A tyrosine flanked by two glycines is the only aromatic residue at this binding site on RuvC, a bacterial crossover junction endodeoxyribonuclease. Its loop links two helices that supply much of the surface facing the binder, a nanobody. Each effect on binding described here, like each structure, comes from a predictive model rather than an experiment.

The target sequence: MVILGIDPGTATTGYGVVETTPKLTWAAHGTIDTPKNKPAKDRLLLLEQGLRQLFKKYRPDLLCVERLYFFKNAKTALPVSEAKGVVLLVAAHTNVSLREFTPLQAKMAVTGYGKAQKIQVQRMVQQILGLTALPRPDDAADALALAIAGSVLTRSGK

The starting nanobody: ELQLVESGGGLVQAGGSLTVSCAASGRTSSIIHIGWSRQAPGKERELVAGIFRGRYILYADSVKGRFTISRDNAKNTLYLQMNSLKPEDTAMYYCAAAELRPDDDGDYEFVQYWGQGTQVTVSG

Predicted complex (target, then binder):
């Protein structure tokens, strides 16, 4: 089973890919970046194209994304919601199963503590996936944490 | 219901050692994360050490190389051996466990449990 985690953002979207069999292993992580000097419609199109390339390359069985909070910084809430909309649309076009996780659920799945510090989450992602260094950048590390949450919190099939 | 009881806290001099333990009782077969957090006066609780899925071990950077987490599955007991103790290690130490439970939608969620804590005081 291949799981793709996505940390959506218009300027930067983090992604992480893991395989669950025979054991949970790292496959990839990184970011989809879009130019700041482009209109939002063009940046969202570039995001969609990058996501389609990820889906083509890794053919995920499950897509995991962060559930948005209404009390987040208003400056970032709308662009993140727009980016998440593109992620949802790509998932719909590809018929991939989708799960949403709160930051608390992702931290619990990775560290056993919903208020864990970011560095603790990153250290645990590194250990669980057997990485030689901390996963970078932070958006990609967050996306890997979502993929790990998918491997733990989602019942397979049916 | 799952219950967690810590013991072994006390007063120790800087550079000294102490072992705290956590006895788990009740519904223990569904625990997948177990570990130690601590809270110093005036500070937020922080994760100190944990065992993820019975297998992966995490330490906070501040304790790595000095603290060792271990588990006796036959006794359902978690241990934290603390060596080279420093005054900044002074805190209430809490045992914590996460249980994986089915939710109403047929997926899973974690339910977190805390013990009452055991005080560790490091005099300097």
């Amino acid at each position: 089973m291949v799981i793709l985690g996505i940390d959506p953002g218009t300027a930067t979207t983090g992604y992480g890919v893991v395989e669950t069999t025979p054991k949970l292993t790292w496959a990839a992580h990184g970011t989809i970046d879009t130019p700041k000097n482009k209109p939002a419609k063009d940046r969202l199109l570039l995001l969609e194209q990058g996501l389609r390339q990820l889906f083509k390359k890794y053919r995920p069985d499950l897509l995991c994304v962060e559930r948005l909070y209404f009390f987040k910084n208003a400056k970032t809430a709308l662009p993140v919601s727009e980016a998440k909309g593109v992620v949802l649309l790509v998932a719909a076009h590809t018929n991939v199963s989708l799960r949403e996780f709160t930051p608390l659920q992702a931290k619990m799945a990775v560290t056993g503590y919903g208020k864990a510090q970011k560095i603790q989450v990153q250290r645990m992602v590194q250990q669980i996936l057997g990485l030689t260094a901390l996963p970078r950048p932070d958006d990609a590390a967050d996306a890997l944490a979502l993929a790990i949450a998918g491997s733990v919190l989602t019942r397979s099939g049916k | 219901e799952l219950q967690l009881v810590e013991s072994g806290g006390g007063l120790v001099q800087a550079g000294g050692s102490l072992t705290v333990s956590c006895a788990a009782s009740g519904r223990t077969s569904s625990i997948i994360h177990i570990g130690w957090s601590r809270q110093a006066p005036g500070k937020e609780r922080e994760l100190v050490a944990g065992i993820f899925r019975g297998r992966y071990i995490l330490y906070a950077d501040s304790v790595k190389g000095r603290f060792t987490i271990s588990r006796d599955n036959a006794k359902n007991t978690l241990y934290l051996q603390m060596n080279s103790l420093k005054p900044e290690d002074t805190a209430m130490y809490y045992c914590a466990a996460a249980e994986l439970r089915p939710d109403d939608d047929g997926d899973y969620e974690f339910v977190q449990y805390w013990g009452q804590g055991t005080q560790v005081t490091v005099s300097g």

Residues are numbered sequentially along each chain, not by an antibody scheme. Each mutant is made from and compared with the parent sequence, the best design up to that point.

## Positions 32 and 112

What does Ile32Tyr + Gln112Asp, in the binder's CDR1 and CDR3 loops, do? The mutant ranks about level and is not kept. Tyrosine touches target Val152, as isoleucine does. Aspartate loses glutamine's hydrogen bond to the backbone of target Gly112 and most of its contact with Met108. New contacts from binder Asp107 may compensate.

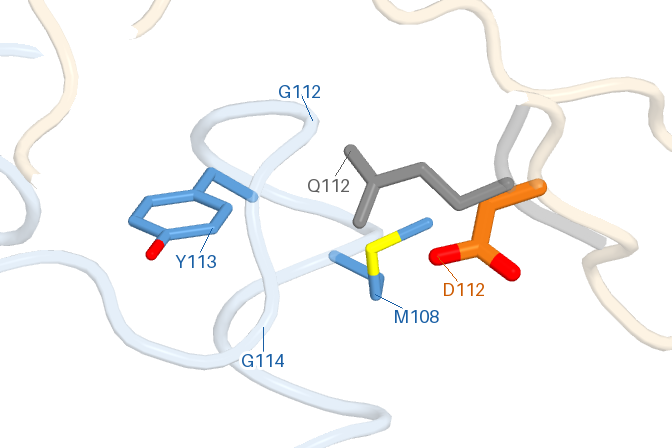
Gln112Asp is shown near target Met108 and Gly112, with the old side chain gray, the new one orange and target residues blue. Here and below, any dashes link polar atoms that lie close in one sampled model; some don't hold up in repeat predictions, and the text doesn't count them.

## Position 109

Does removing a CDR3 charge with Glu109Val matter? The prediction hardly moves, and the parent sequence stays. Neither side chain makes a consistent contact with the target, which probably explains the indifference.

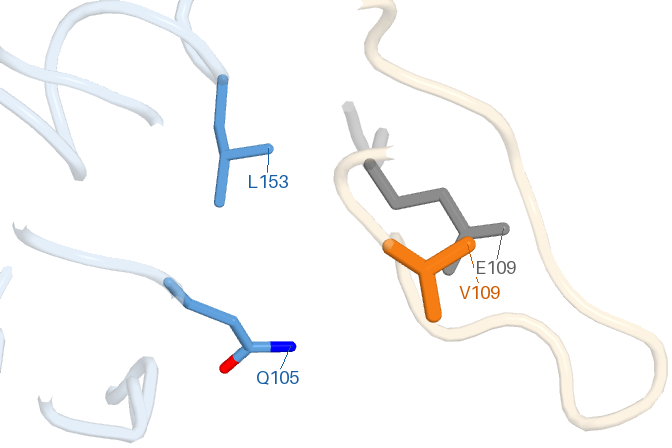
Glu109Val is shown with target Gln105 and Leu153.

## Moving an aromatic within CDR3

How does Tyr108Gln + Gln112Trp fare? It ranks lower and is dropped. Glutamine keeps tyrosine's contact with target Leu153 and adds a hydrogen bond between their backbones. Tryptophan still meets target Met108 but loses the bond to Gly112. The binder shifts, perhaps to accommodate the bulky ring, and its framework Trp114 leaves target Tyr113.

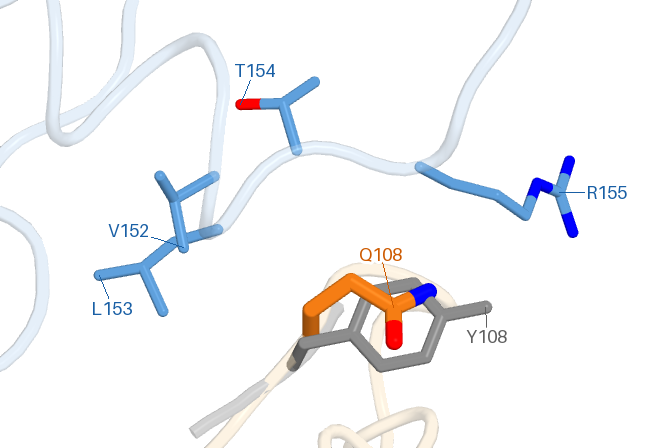
Tyr108Gln appears beside target Val152 through Arg155.

## Positions 33 and 52

What happens when His33Ala + Phe52Leu removes a ring from both CDR1 and CDR2? The mutant comes out ahead in the prediction and becomes the parent sequence. Histidine rests against target Gly112, whereas alanine only grazes it and Thr111. Leucine keeps phenylalanine's contacts with target Val110 and Ile128, trading Ala109 and Val152 for Met124. Smaller side chains may relieve crowding, though neither mutation can be credited alone.

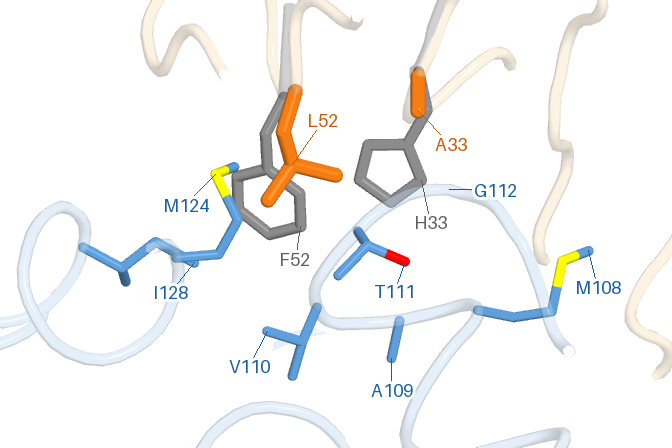
His33Ala + Phe52Leu is shown with target Val110, Gly112, Met124 and Ile128.

## A lysine and a glycine

Where does Ala33Lys + Tyr56Gly, again in CDR1 and CDR2, land? It ranks far lower. Lysine hydrogen-bonds to the backbone of target Gly112, but glycine cannot replace tyrosine's packing against Gln127 and Ile128. The binder moves, and its Leu47 loses hold of target Gln120. Either added bulk or the missing ring could be responsible.

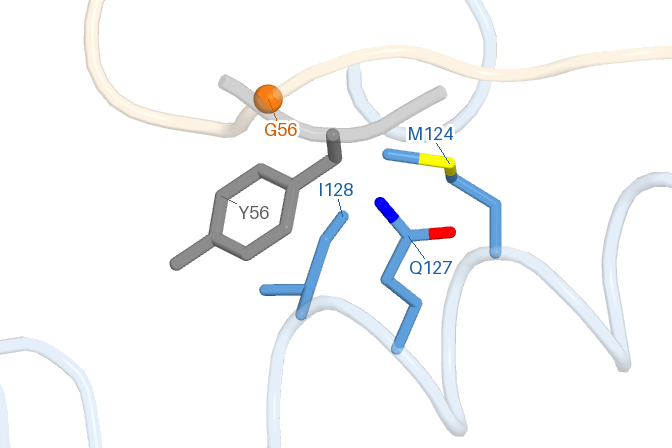
Tyr56Gly is shown opposite target Met124, Gln127 and Ile128.

## Two glutamates in CDR3

What follows from Asp107Glu + Phe110Glu? The predicted effect is strongly negative, and the binder can no longer be placed reliably. In the parent sequence, Asp107 forms a salt bridge with target Arg99, while Phe110 lies against target Gln105, Met108 and Ala109. Putting a charge on that largely nonpolar patch is a plausible cost.

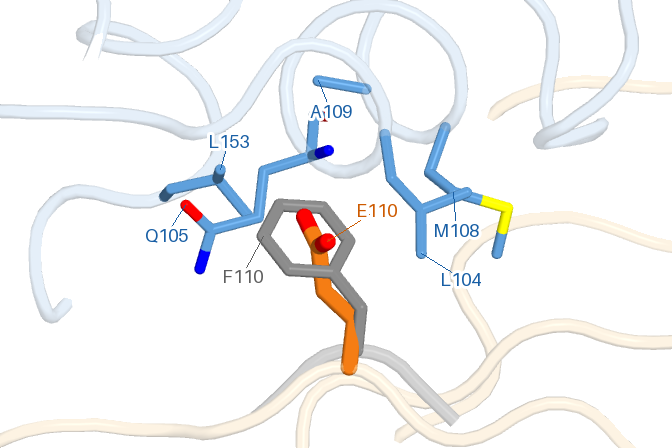
Phe110Glu is shown among target Gln105, Met108, Ala109 and Leu153.

## A proline and a leucine

How does the nonpolar pair Ala33Pro + Tyr56Leu compare? This mutant is a much poorer predicted binder. Proline makes no lasting contact, while leucine keeps target Gln127 and Ile128 and adds Met124. Elsewhere, binder Leu52, Ala98 and Leu100 lose contacts as others form. Proline may distort the backbone, but the contacts do not settle the cause.

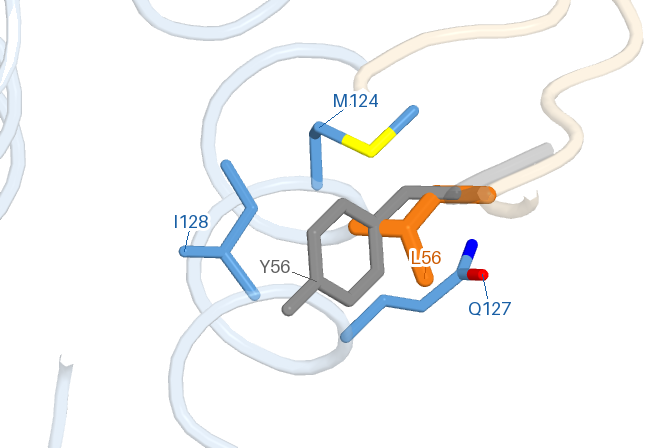
Tyr56Leu appears with target Met124, Gln127 and Ile128.

## Positions 110 and 112

What about Phe110Ser + Gln112Ile in CDR3? It comes out far behind in the prediction, with no dependable binding arrangement. Serine is probably too small and polar to cover target Met108 and Ala109, and isoleucine's side chain cannot hydrogen-bond to Gly112.

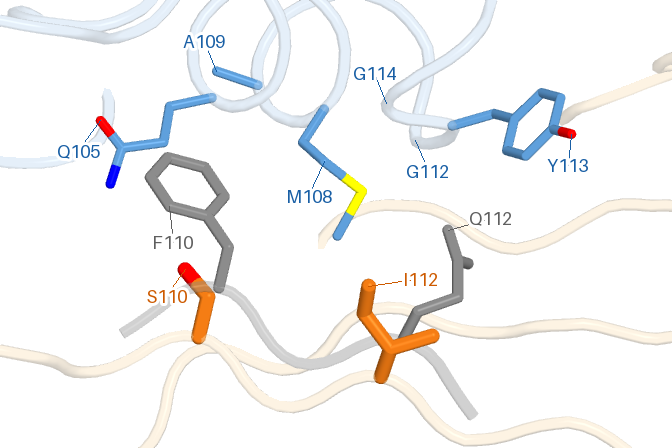
Phe110Ser + Gln112Ile is laid onto the pose of the parent sequence, near target Met108, Ala109 and Gly112.

## Positions 32 and 56

Does Ile32Leu + Tyr56Asn change the ranking? The mutant ranks far lower, and its position on the target is uncertain. Binder Ile32 only brushes target Met108, Ala109 and Val152, and leucine is chemically similar. Suspicion therefore falls on exchanging the CDR2 ring for a short polar amide.

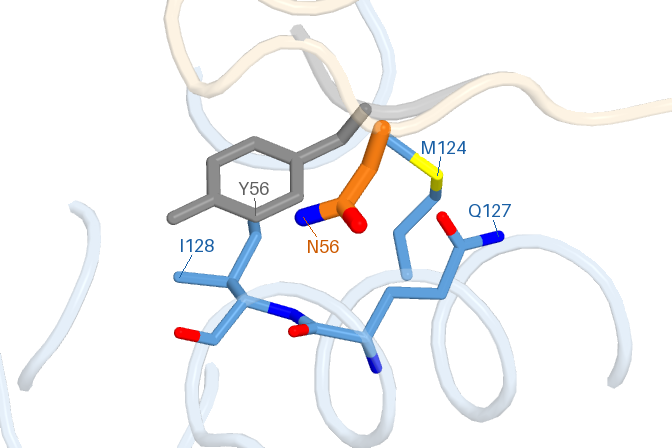
Tyr56Asn is overlaid on the pose of the parent sequence beside target Gln127 and Ile128.

## Position 56 alone

What does Tyr56Arg do by itself? Its predicted effect is strongly negative, and no reliable complex emerges. This time the loss belongs to a single mutation. A flexible, charged side chain seems a poor substitute for a flat ring against target Gln127 and Ile128.

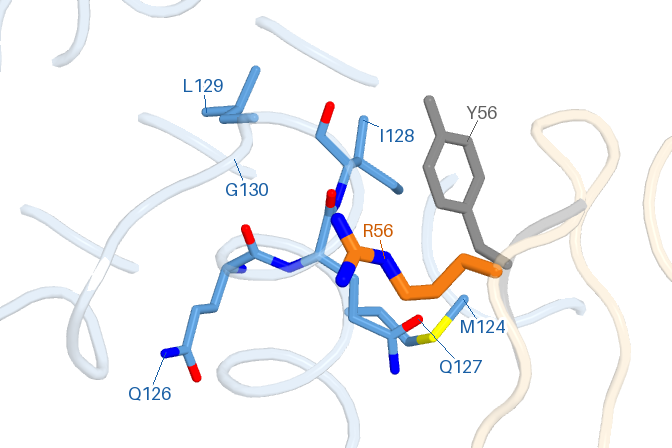
Tyr56Arg is superimposed on the pose of the parent sequence near target Met124, Gln127 and Ile128.

## Two mutations in CDR2

How does Leu52Phe + Tyr56Lys, restoring one ring and removing another, turn out? It falls far behind in the prediction. Phenylalanine adds target Ala109 to leucine's contacts, and lysine still reaches Gln127 and Ile128. Those contacts do not explain the drop, although it matches every other mutant lacking binder Tyr56.

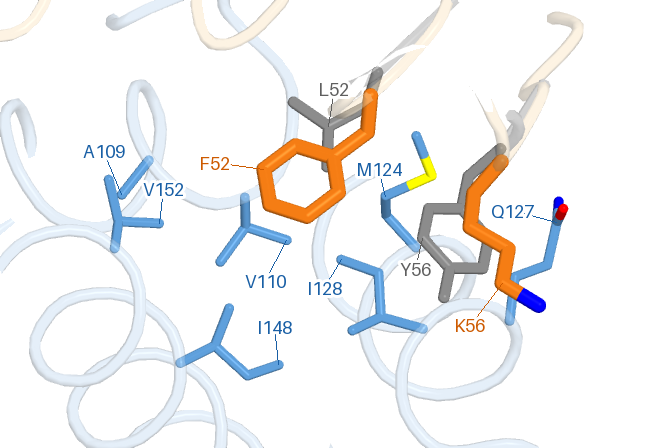
Leu52Phe + Tyr56Lys is shown with target Ala109, Val110, Gln127 and Ile128.

## Position 110 alone

What is the effect of Phe110Leu in CDR3? The mutant is a better predicted binder and becomes the parent sequence. Leucine keeps target Met108 and Ala109 and exchanges polar Gln105 for Leu153, suggesting a better nonpolar fit. Binder Asp107 gains contacts, including a hydrogen bond to the backbone of target Arg155, while binder Leu100 leaves target Val152 and Leu153.

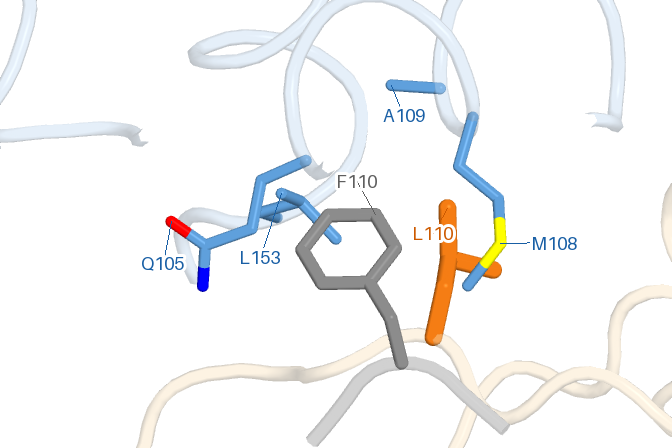
Phe110Leu appears among target Gln105, Met108, Ala109 and Leu153.

## Positions 32 and 52

What if Ile32Tyr + Leu52Val enlarges a CDR1 side chain and trims one in CDR2? The mutant ranks higher, and both mutations carry forward. Where isoleucine skims target Val152, tyrosine packs against it and Ala109, and hydrogen-bonds to the Ala109 backbone. Valine keeps target Met124 and swaps Ile128 for Thr111, while binder Arg53 takes up the Ile128 contact. Ile32Tyr appears earlier in a neutral pair, so its value may depend on its neighbours.

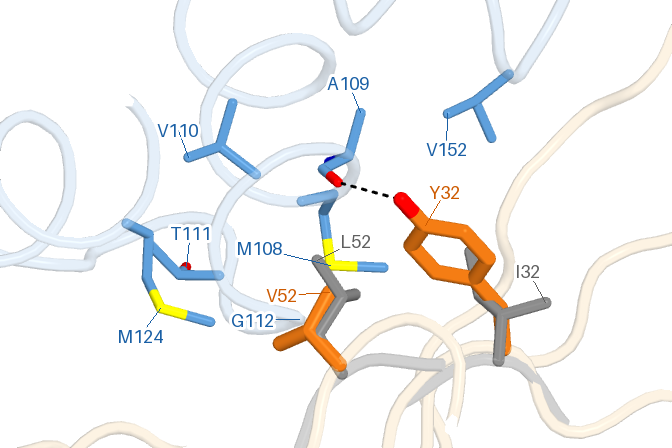
Ile32Tyr + Leu52Val is shown with target Ala109, Thr111, Met124 and Val152.

## Charge in CDR3

Does making CDR3 more positive with Gly106Lys + Asp107Asn matter? The ranking is essentially unchanged, so the parent sequence stays. Asparagine gives up aspartate's salt bridges to target Arg99 and Lys158 but hydrogen-bonds to Arg99. Lysine forms a backbone hydrogen bond with target Arg155, which glycine scarcely reaches. The gains and losses may cancel.

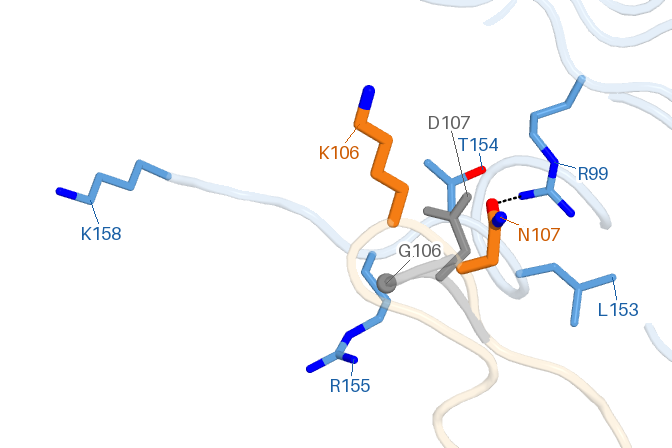
Gly106Lys + Asp107Asn is shown near target Arg99, Arg155 and Lys158.

## Positions 52 and 112

Where does Val52Ile + Gln112Asp rank? It comes out about even and is not adopted. Isoleucine meets target Thr111 and Met124 just as valine does. Aspartate keeps target Met108 but loses the bond to Gly112, again suggesting that this bond is dispensable.

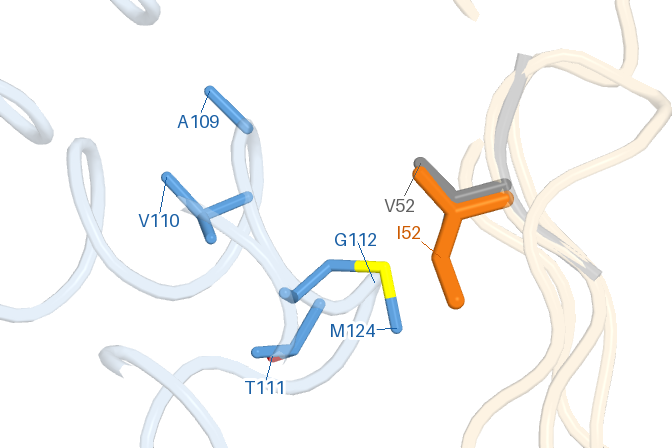
Val52Ile appears beside target Thr111 and Met124.

## What this target wants

The best design overall carries Ile32Tyr + His33Ala + Phe52Val + Phe110Leu. It ranks far higher than the start, and its interface is predicted with confidence.

Its sequence: ELQLVESGGGLVQAGGSLTVSCAASGRTSSIYAIGWSRQAPGKERELVAGIVRGRYILYADSVKGRFTISRDNAKNTLYLQMNSLKPEDTAMYYCAAAELRPDDDGDYELVQYWGQGTQVTVSG

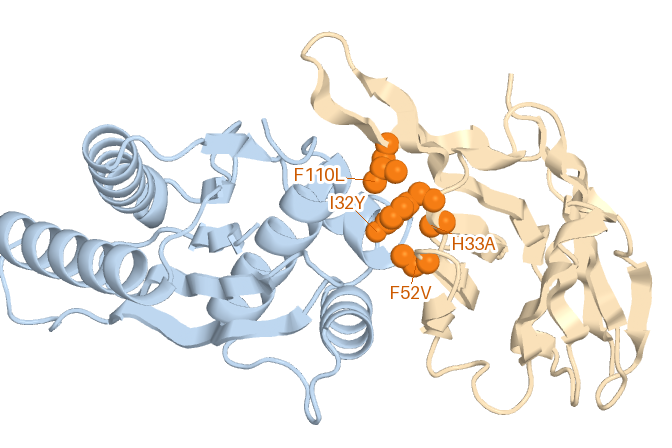
The final complex shows the target in pale blue and the binder in pale orange, with side chains that differ from the start as orange spheres.

The predictions favor a binder that covers the target's helices with well-sized, mostly nonpolar side chains. The clearest preference is for binder Tyr56 against target Gln127 and Ile128, since every mutant replacing it ranks far lower. At binder position 110, leucine is preferred to phenylalanine against target Met108 and Ala109. Binder Tyr32, a small Ala33 and valine or isoleucine at 52 are favored as a combination.

Around this core, the modelled interface pairs binder Leu47 and Leu58 with target Gln120, binder Asp61 with target Arg123, and binder Trp114 with target Tyr113, though no mutant tests these directly. Binder Tyr108 rests on target Leu153. There appears to be more freedom at binder positions 107 and 112, where an acid or an amide serves in the combinations tried, and at 109, which makes no consistent contact.

The predictions argue against losing the ring at binder position 56. From paired mutations only, they also discourage charged or small polar residues at 110, lysine or proline at 33, and glutamine at 108 together with tryptophan at 112.